# Mutations in an antibody Fv modelled against a cupin domain protein

The binder, an antibody Fv, covered a surface of aromatic side chains and acidic residues, mostly on β-strands, of an (S)-ureidoglycine aminohydrolase cupin domain-containing protein from unclassified Spirochaetota. All structures and binding outcomes described here were computed, not measured.

Target: MDRISVEKLNRGEREVKGIDTWDIWEKEPSEFDWSYVDEEHCYIIEGLARIETADGTVEIKKGDYVVFPVGLKCKWKVIKRIKKYFRFE

Starting design: VH: QVQLVQSGAEVKKPGSSVKVSCEASGVSLLSYAYSWVRQAPGQGLEWMGGIILIFDTTNYAQKFQGRVTITADGLTSTVYMELSRLRSEDTAVYFCARRPVSPGGISSKNAIWGQGTMVTVSA VL: DIQMTQSPSSLSASVGDRVTITCRASQSISKYLNWYQQKPGKAPSLLIFSASSLQSGVPSRFSGSGSGTDFTLTISSLQPEDFATYYCQQGYDYRLTFGQGTKVEIK

Predicted structure:
């Protein structure tokens, strides 16, 4: 099982992926459990969250391109109102 | 570019049932909520019910409770809607649509729509 | 359940007219309101999402506004291809709840 991957994408890379055509999700500060049955790709537009996994905690924030692997079980902790583009692959 | 492809048009007699399919192209994915929406000639869009695949949870509009059944085959990424005890007023175009389900809720952006399936109910 | 009420149910207008359609939700849906255009025989086509964001490829004469319970779609200068039926649709929960529609007809 792969771990959460976090990287930065420049504008050209975002345009090639067509990220601005992806769906949008927003969430106020809150906590919730999640189990990924599909791989999620997302780009964080604003906000801050911490994702607790069996392998430790990953912080995600504005400008991050994040991949959540299939089979990941985690707890989302939204610290600042978060907004992201996302899709499942 | 995911497309939802629906089964073909049907002509049915009153009292019978119809089962319409909706298949998503590409890799079979479960993080979606599918809806069935119908439109009778000259009428508006009417939500009939839906299924949230990841939770295997169905909900039906009260008007259709007891007559509609929505099921899914996760292996083939196909969702079905069956409407029983058909009447002439069930003549409509039936659309499927889906929206992604992400952590903490369903997205705010648009659904992806199937092409529609005409069901005609006549004696 | 969230109910969506559109006004008006229909209107007649000429090419070049400014058209305004309103939509009211029975409870706050924040900014999670979409506007669709539908032409006969076609599936609905998204115009506006999240109350005011223009879908790619949609002409700038379309605009949306509002939040909470009251929302507006405006067509600043009606074109021949804009004669269609328009629906608001709440995106707050899993249901695809629509307003009853507004038919825009040629005068």
């Amino acid at each position: 099982m792969d771990r959460i991957s976090v990287e930065k994408l420049n504008r050209g890379e975002r345009e090639v992926k067509g990220i601005d055509t992806w769906d949008i999700w927003e969430k106020e500060p809150s906590e919730f459990d999640w189990s990924y049955v599909d791989e999620e790709h997302c780009y964080i537009i604003e906000g801050l969250a911490r994702i607790e996994t069996a392998d430790g905690t990953v912080e995600i924030k504005k400008g991050d391109y994040v991949v959540f692997p299939v089979g990941l079980k985690c707890k989302w902790k939204v610290i600042k109102r978060i907004k992201k583009y996302f899709r499942f692959e | 570019q995911v497309q939802l492809v629906q089964s073909g048009a049907e002509v049915k007699k009153p009292g019978s049932s119809v089962k319409v399919s909706c298949e998503a192209s590409g890799v079979s994915l479960l993080s979606y909520a599918y809806s069935w929406v119908r439109q009778a000639p000259g009428q508006g869009l009417e939500w009939m019910g839906g299924i949230i695949l990841i939770f295997d949870t169905t909900n039906y509009a009260q008007k259709f409770q007891g007559r509609v059944t929505i099921t899914a085959d996760g292996l083939t990424s196909t969702v079905y809607m069956e409407l029983s005890r058909l009447r002439s007023e069930d003549t409509a175009v039936y659309f499927c649509a889906r929206r992604p389900v992400s952590p903490g809720g369903i997205s705010s952006k648009n659904a992806i729509w199937g092409q529609g399936t005409m069901v005609t109910v006549s004696a | 359940d969230i109910q969506m009420t559109q006004s008006p149910s229909s209107l007649s207008a000429s090419v070049g007219d400014r058209v305004t359609i309103t939509c009211r939700a029975s409870q706050s849906i924040s900014k999670y309101l979409n506007w669709y255009q539908q032409k006969p025989g076609k599936a609905p086509s998204l115009l506006i999402f999240s109350a005011s964001s223009l879908q790619s490829g949609v002409p700038s004469r379309f605009s949306g506004s509002g939040s909470g319970t009251d929302f507006t779609l405006t067509i600043s200068s009606l074109q021949p291809e804009d004669f269609a039926t328009y629906y608001c649709q709440q995106g707050y929960d899993y249901r695809l709840t629509f307003g009853q529609g507004t038919k825009v007809e040629i005068k």

Numbering is sequential along each chain. Binder residues are marked heavy or light, and unmarked residues belong to the target. Each variant was compared with the parent sequence, the best design up to that point.

## Heavy L30G

Heavy L30, in CDR-H1, formed a backbone hydrogen bond with D38. Its replacement by glycine ranked worse. The glycine only grazed V37, and both heavy 30 and 31 lost their backbone bonds to D38, suggesting a loosened loop.

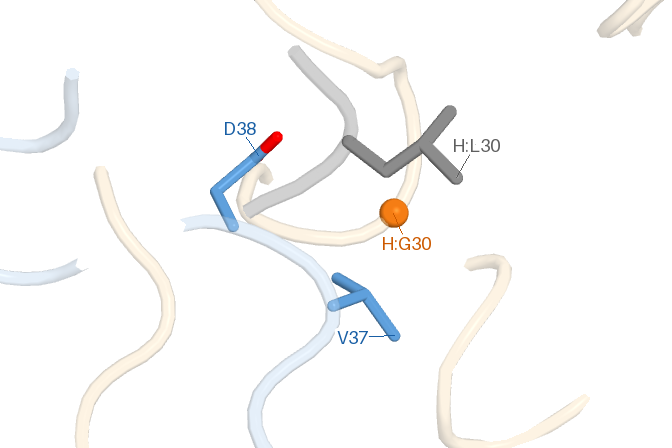
Heavy L30G near V37 and D38, with the old side chain gray, the new one orange and target residues blue. Throughout, dashed lines are the polar contacts of just the one model drawn; the discussion ignores those that don't recur across predictions.

## Heavy S31D

Heavy S31 hydrogen-bonded to D38 through its backbone and side chain and lay against F88. With aspartate here, the Fv was a far poorer predicted binder. Both bonds disappeared, and the new carboxylate sat close to D38, which probably repelled it.

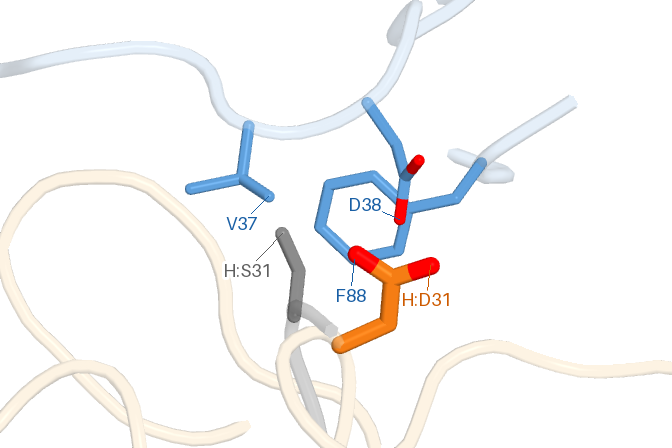
Heavy S31D with V37, D38 and F88.

## Heavy S102R and G105Y

In CDR-H3, heavy S102 rested on F86, while heavy G105 scarcely reached W25. The double mutant ranked better and became the parent sequence. The arginine added packing on W25 and a salt bridge to E40, although it lay near the positive K84. Backbone hydrogen bonds now joined the tyrosine to E26 and heavy S107 to I24. Either mutation could have supplied the gain.

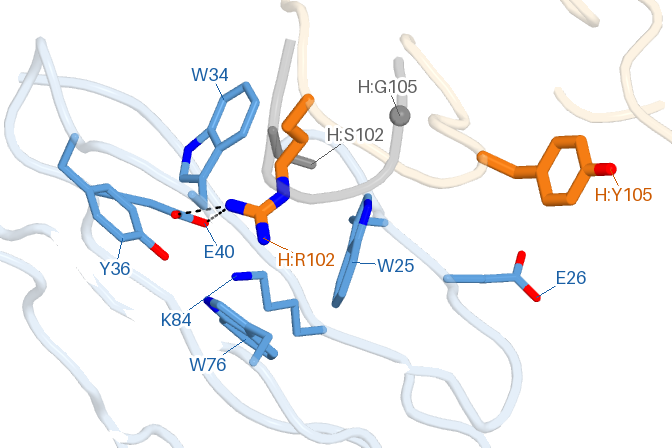
Heavy S102R and G105Y with W25, E26, W34, Y36, E40, W76 and K84.

## Heavy S31F

Phenylalanine replaced the heavy-chain serine that bonded to D38 and touched F88. The variant was predicted to bind far worse. No reliable pose emerged, plausibly because the ring was too large and could not reproduce the hydroxyl's bond.

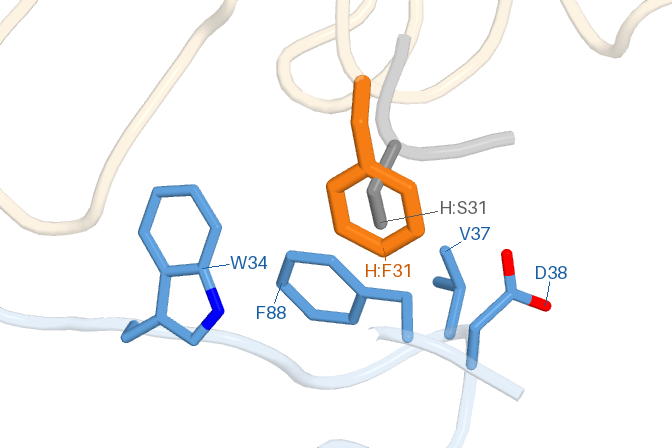
Heavy S31F with W34, V37, D38 and F88.

## Heavy N110H

Heavy N110, in CDR-H3, hydrogen-bonded to the T21 backbone and, through both main chain and side chain, to D23. With histidine, the modelled interface deteriorated sharply. The ring found no stable contact, the pose moved, and bonds to W25 and E26 were lost. The asparagine's amide probably helped position the whole loop.

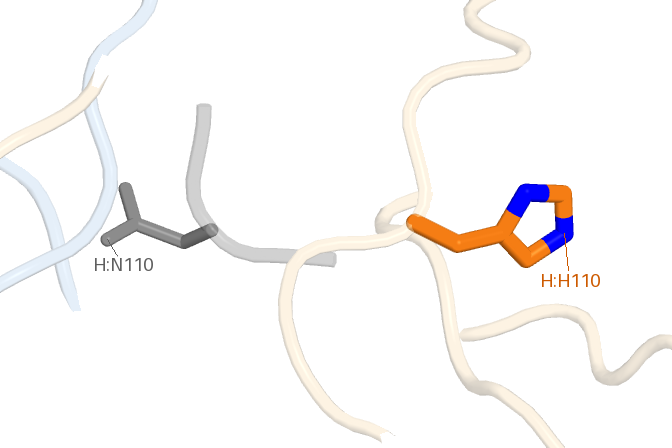
Heavy N110H, with the parent laid onto the variant's pose and no target residues drawn.

## Heavy F55L and P100I

Heavy F55, in CDR-H2, packed against W34, and heavy P100, in CDR-H3, against F86. Mutating both was predicted to weaken binding. In a shifted pose, the leucine touched D33, W34 and S35, the isoleucine had no consistent partner, and CDR-H1 lost contacts with D38. Removing the proline may have altered the loop's shape, but neither mutation was tested alone.

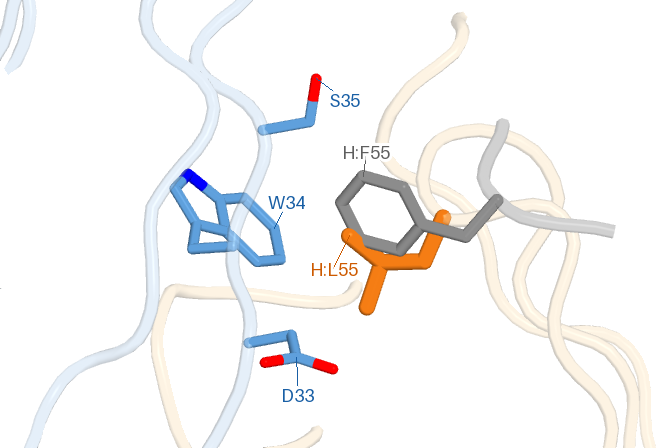
Heavy F55L with D33, W34 and S35, the parent laid onto the variant's pose.

## Heavy I54V

Heavy I54, in CDR-H2, lay against W34 and V37. The valine variant ranked worse. One carbon shorter, it kept V37 but lost W34, which suggested that reaching the tryptophan mattered.

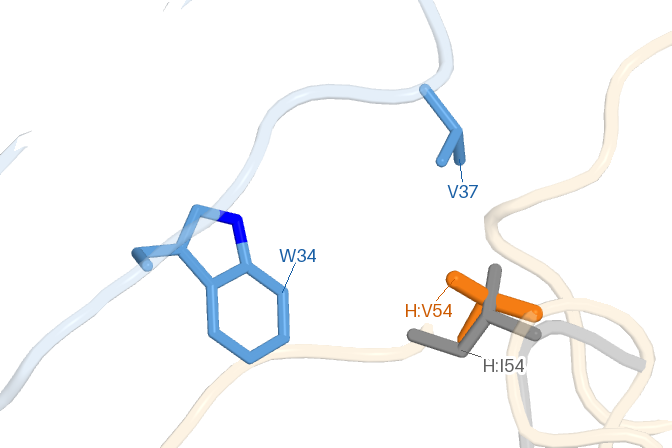
Heavy I54V with W34 and V37.

## Heavy L30I and N110E

Heavy L30 touched V37 and bonded to D38, while heavy N110 bonded to T21 and D23. Together, isoleucine and glutamate gave a far poorer predicted binder. Its pose was uncertain. Glutamate beside the acidic D23 was a likely problem, although the isoleucine may also have contributed.

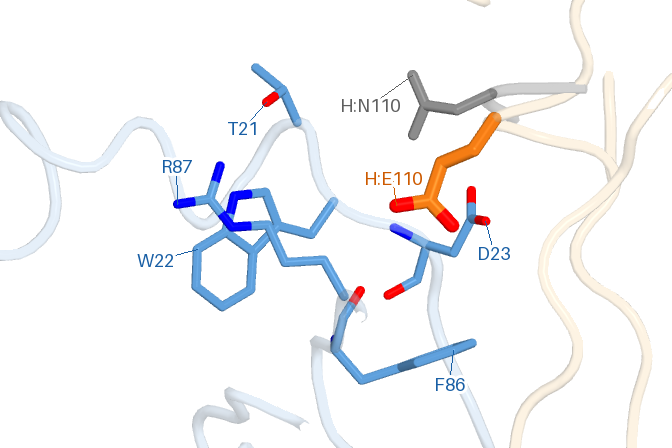
Heavy N110E with T21, W22, D23, F86 and R87, the variant laid onto the parent's pose.

## Heavy K109R

Heavy K109, in CDR-H3, bonded to the D20 backbone, packed on T21 and W22, and bonded to D23 through its own backbone. Arginine was predicted to strengthen binding and was carried forward. It kept these contacts and added packing on D23. Its broad, positive guanidinium group probably suited this acidic patch.

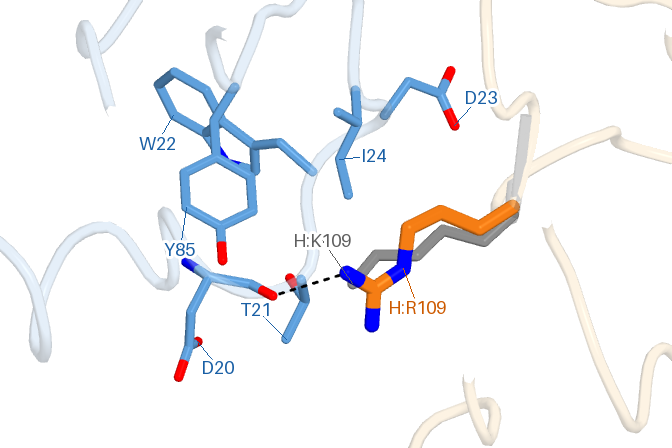
Heavy K109R with D20, T21, W22, D23, I24 and Y85.

## Heavy S107V

Heavy S107 shared a backbone hydrogen bond with I24. Valine left the ranking essentially unchanged and was not adopted. The bond, which needed no particular side chain, survived. New packing on I24 may have been offset by heavy R109 losing its packing on W22 and D23.

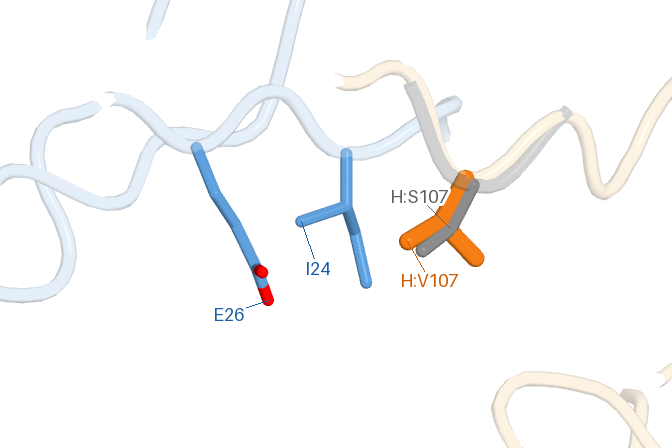
Heavy S107V with I24 and E26.

## Heavy R102T and S107N

Heavy R102 packed on W25 and W34 and paired with E40, while heavy S107 bonded to the I24 backbone. The modelled interface deteriorated when both were changed. The threonine touched W25 and F86 but lost W34 and E40. The asparagine kept the backbone bond and gained one to E26, which lost its bond to light Y32. Threonine's short reach was a possible cause, though not isolated.

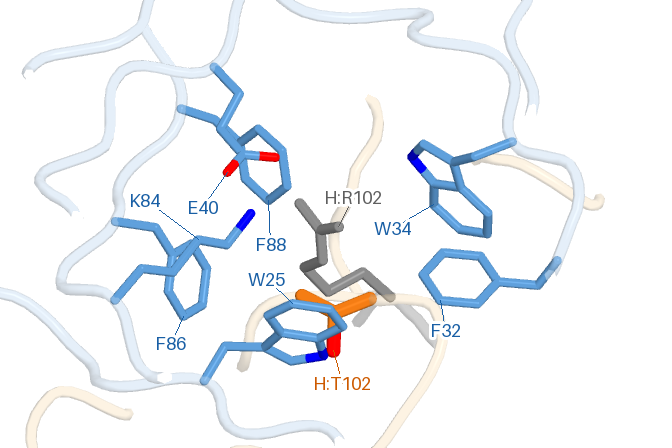
Heavy R102T with W25, F32, W34, E40, K84, F86 and F88.

## Heavy L30M

Methionine replaced heavy L30, which lay on V37 and bonded to D38. The variant ranked about level with the parent sequence, which was retained. The backbone bond persisted without the V37 packing, implying that supporting the loop mattered more than touching the valine.

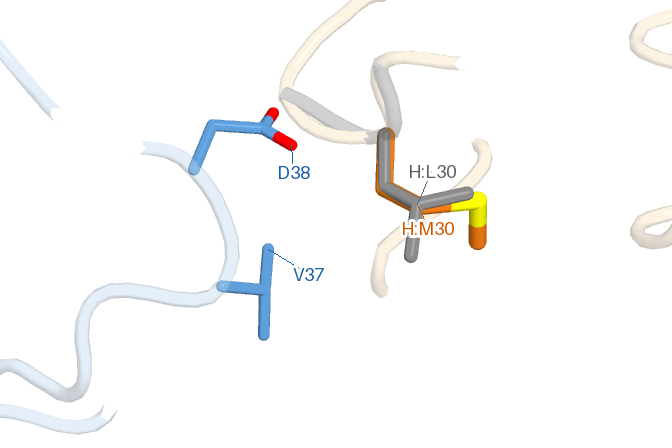
Heavy L30M with V37 and D38.

## Heavy L30Y and R109V

Heavy L30 contacted V37 and D38, and heavy R109 spanned D20 through D23. This pair of mutations ranked far worse. No dependable pose was obtained. Valine lacked arginine's reach and polar tip, and tyrosine may have crowded CDR-H1, but their effects could not be separated.

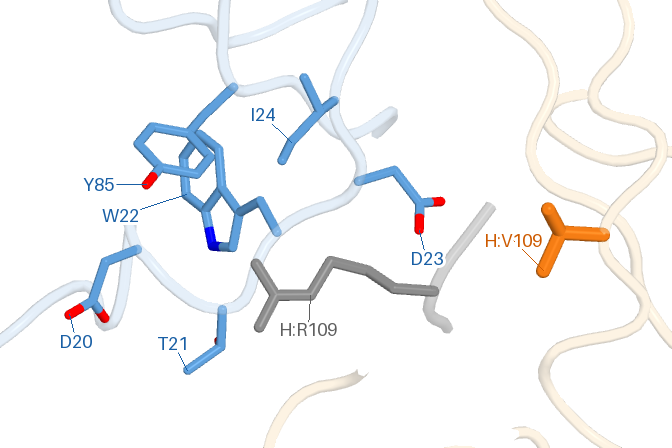
Heavy R109V with D20 through I24 and Y85, the variant laid onto the parent's pose.

## Heavy R109L

Here heavy R109, which bonded to D20 and D23 and packed along T21 through D23, was mutated alone. Leucine was predicted to weaken binding greatly. It made no lasting contact, and CDR-H3 lost its bonds to W25 and E26. A long basic side chain here appeared to help anchor the loop.

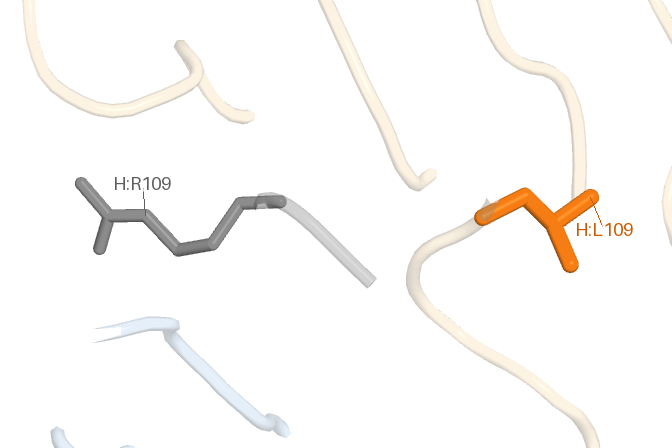
Heavy R109L, with the parent laid onto the variant's pose and no target residues drawn.

## Heavy S108D

Heavy S108, in CDR-H3, only brushed D23. The aspartate variant was a poorer predicted binder. Contact with D23 stayed marginal, and heavy P100 lost its packing on F88. Charge repulsion was possible, but the contacts offered no clear explanation.

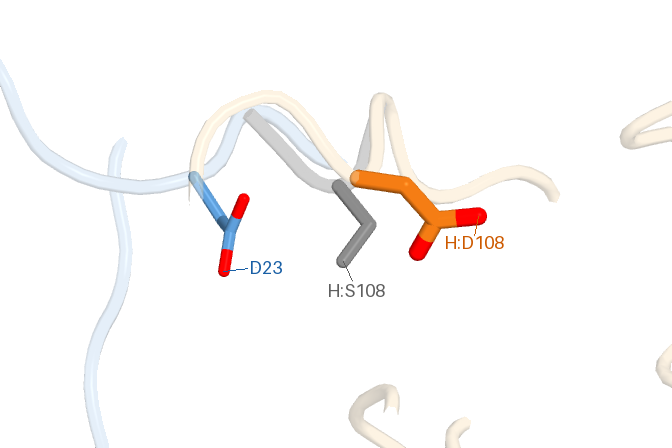
Heavy S108D with D23.

## Heavy G104H and Y105G

Heavy G104 lay loosely beside W25, E26 and K27, and heavy Y105 bonded to the E26 backbone. The double mutant was predicted to bind worse. The histidine packed on K27, but the loop's backbone bonds to I24, W25 and E26 were lost. Moving the flexible glycine along by one position may have disturbed the loop's alignment with this strand.

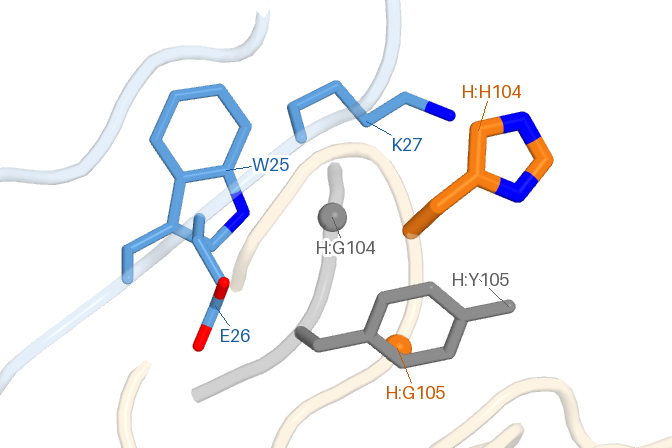
Heavy G104H and Y105G with W25, E26 and K27.

## Heavy R102M

Heavy R102 packed on W25 and W34 and formed a salt bridge with E40, close to K84. With methionine, the modelled interface improved, and the mutation was kept. The new side chain nestled among W25, F32, W34 and W76, and heavy I106 gained packing on W25. Filling this aromatic pocket without placing a charge near K84 apparently outweighed the lost salt bridge.

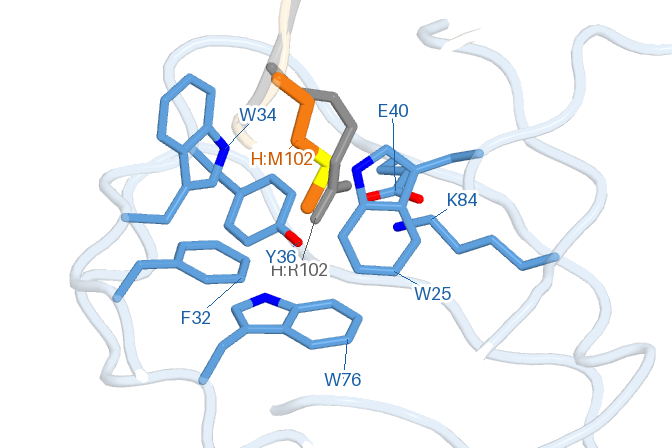
Heavy R102M with W25, F32, W34, Y36, E40, W76 and K84.

## The final design

The best design carried heavy S102M, G105Y and K109R. It ranked far better than the starting design, and its interface was predicted with confidence.

Final design: VH: QVQLVQSGAEVKKPGSSVKVSCEASGVSLLSYAYSWVRQAPGQGLEWMGGIILIFDTTNYAQKFQGRVTITADGLTSTVYMELSRLRSEDTAVYFCARRPVMPGYISSRNAIWGQGTMVTVSA VL: DIQMTQSPSSLSASVGDRVTITCRASQSISKYLNWYQQKPGKAPSLLIFSASSLQSGVPSRFSGSGSGTDFTLTISSLQPEDFATYYCQQGYDYRLTFGQGTKVEIK

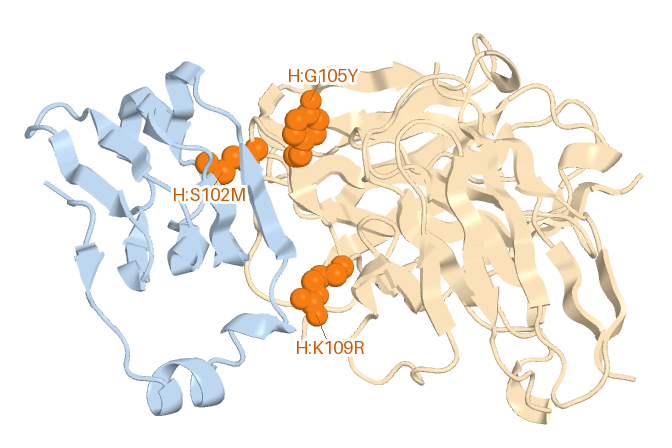
The final complex, with the target pale blue, the binder pale orange and side chains that differ from the start as orange spheres.

## What the predictions favor

The predictions favored an interface carried mainly by CDR-H3. Heavy 102 did best with a long, flexible, hydrophobic side chain among W25, F32, W34 and W76. Along D20 through D23, arginine was preferred at heavy 109, and asparagine at heavy 110 outranked both variants that replaced it. Between these sites, heavy P103, Y105 and S107 used their backbones to bond with W25, E26 and I24, and heavy 107 tolerated valine. The light chain added a salt bridge from light K31 to E26 and packing of light F49 on I24.

At the other end, the models favored a small hydrogen-bonding serine at heavy 31 facing D38, leucine or methionine at heavy 30, and enough length at heavy 54 to reach W34. They disfavored acidic residues near D38 or D23, an aromatic ring at heavy 31, glycine at heavy 30, a nonpolar residue at heavy 109, and changes that broke the backbone bonds to I24 through E26.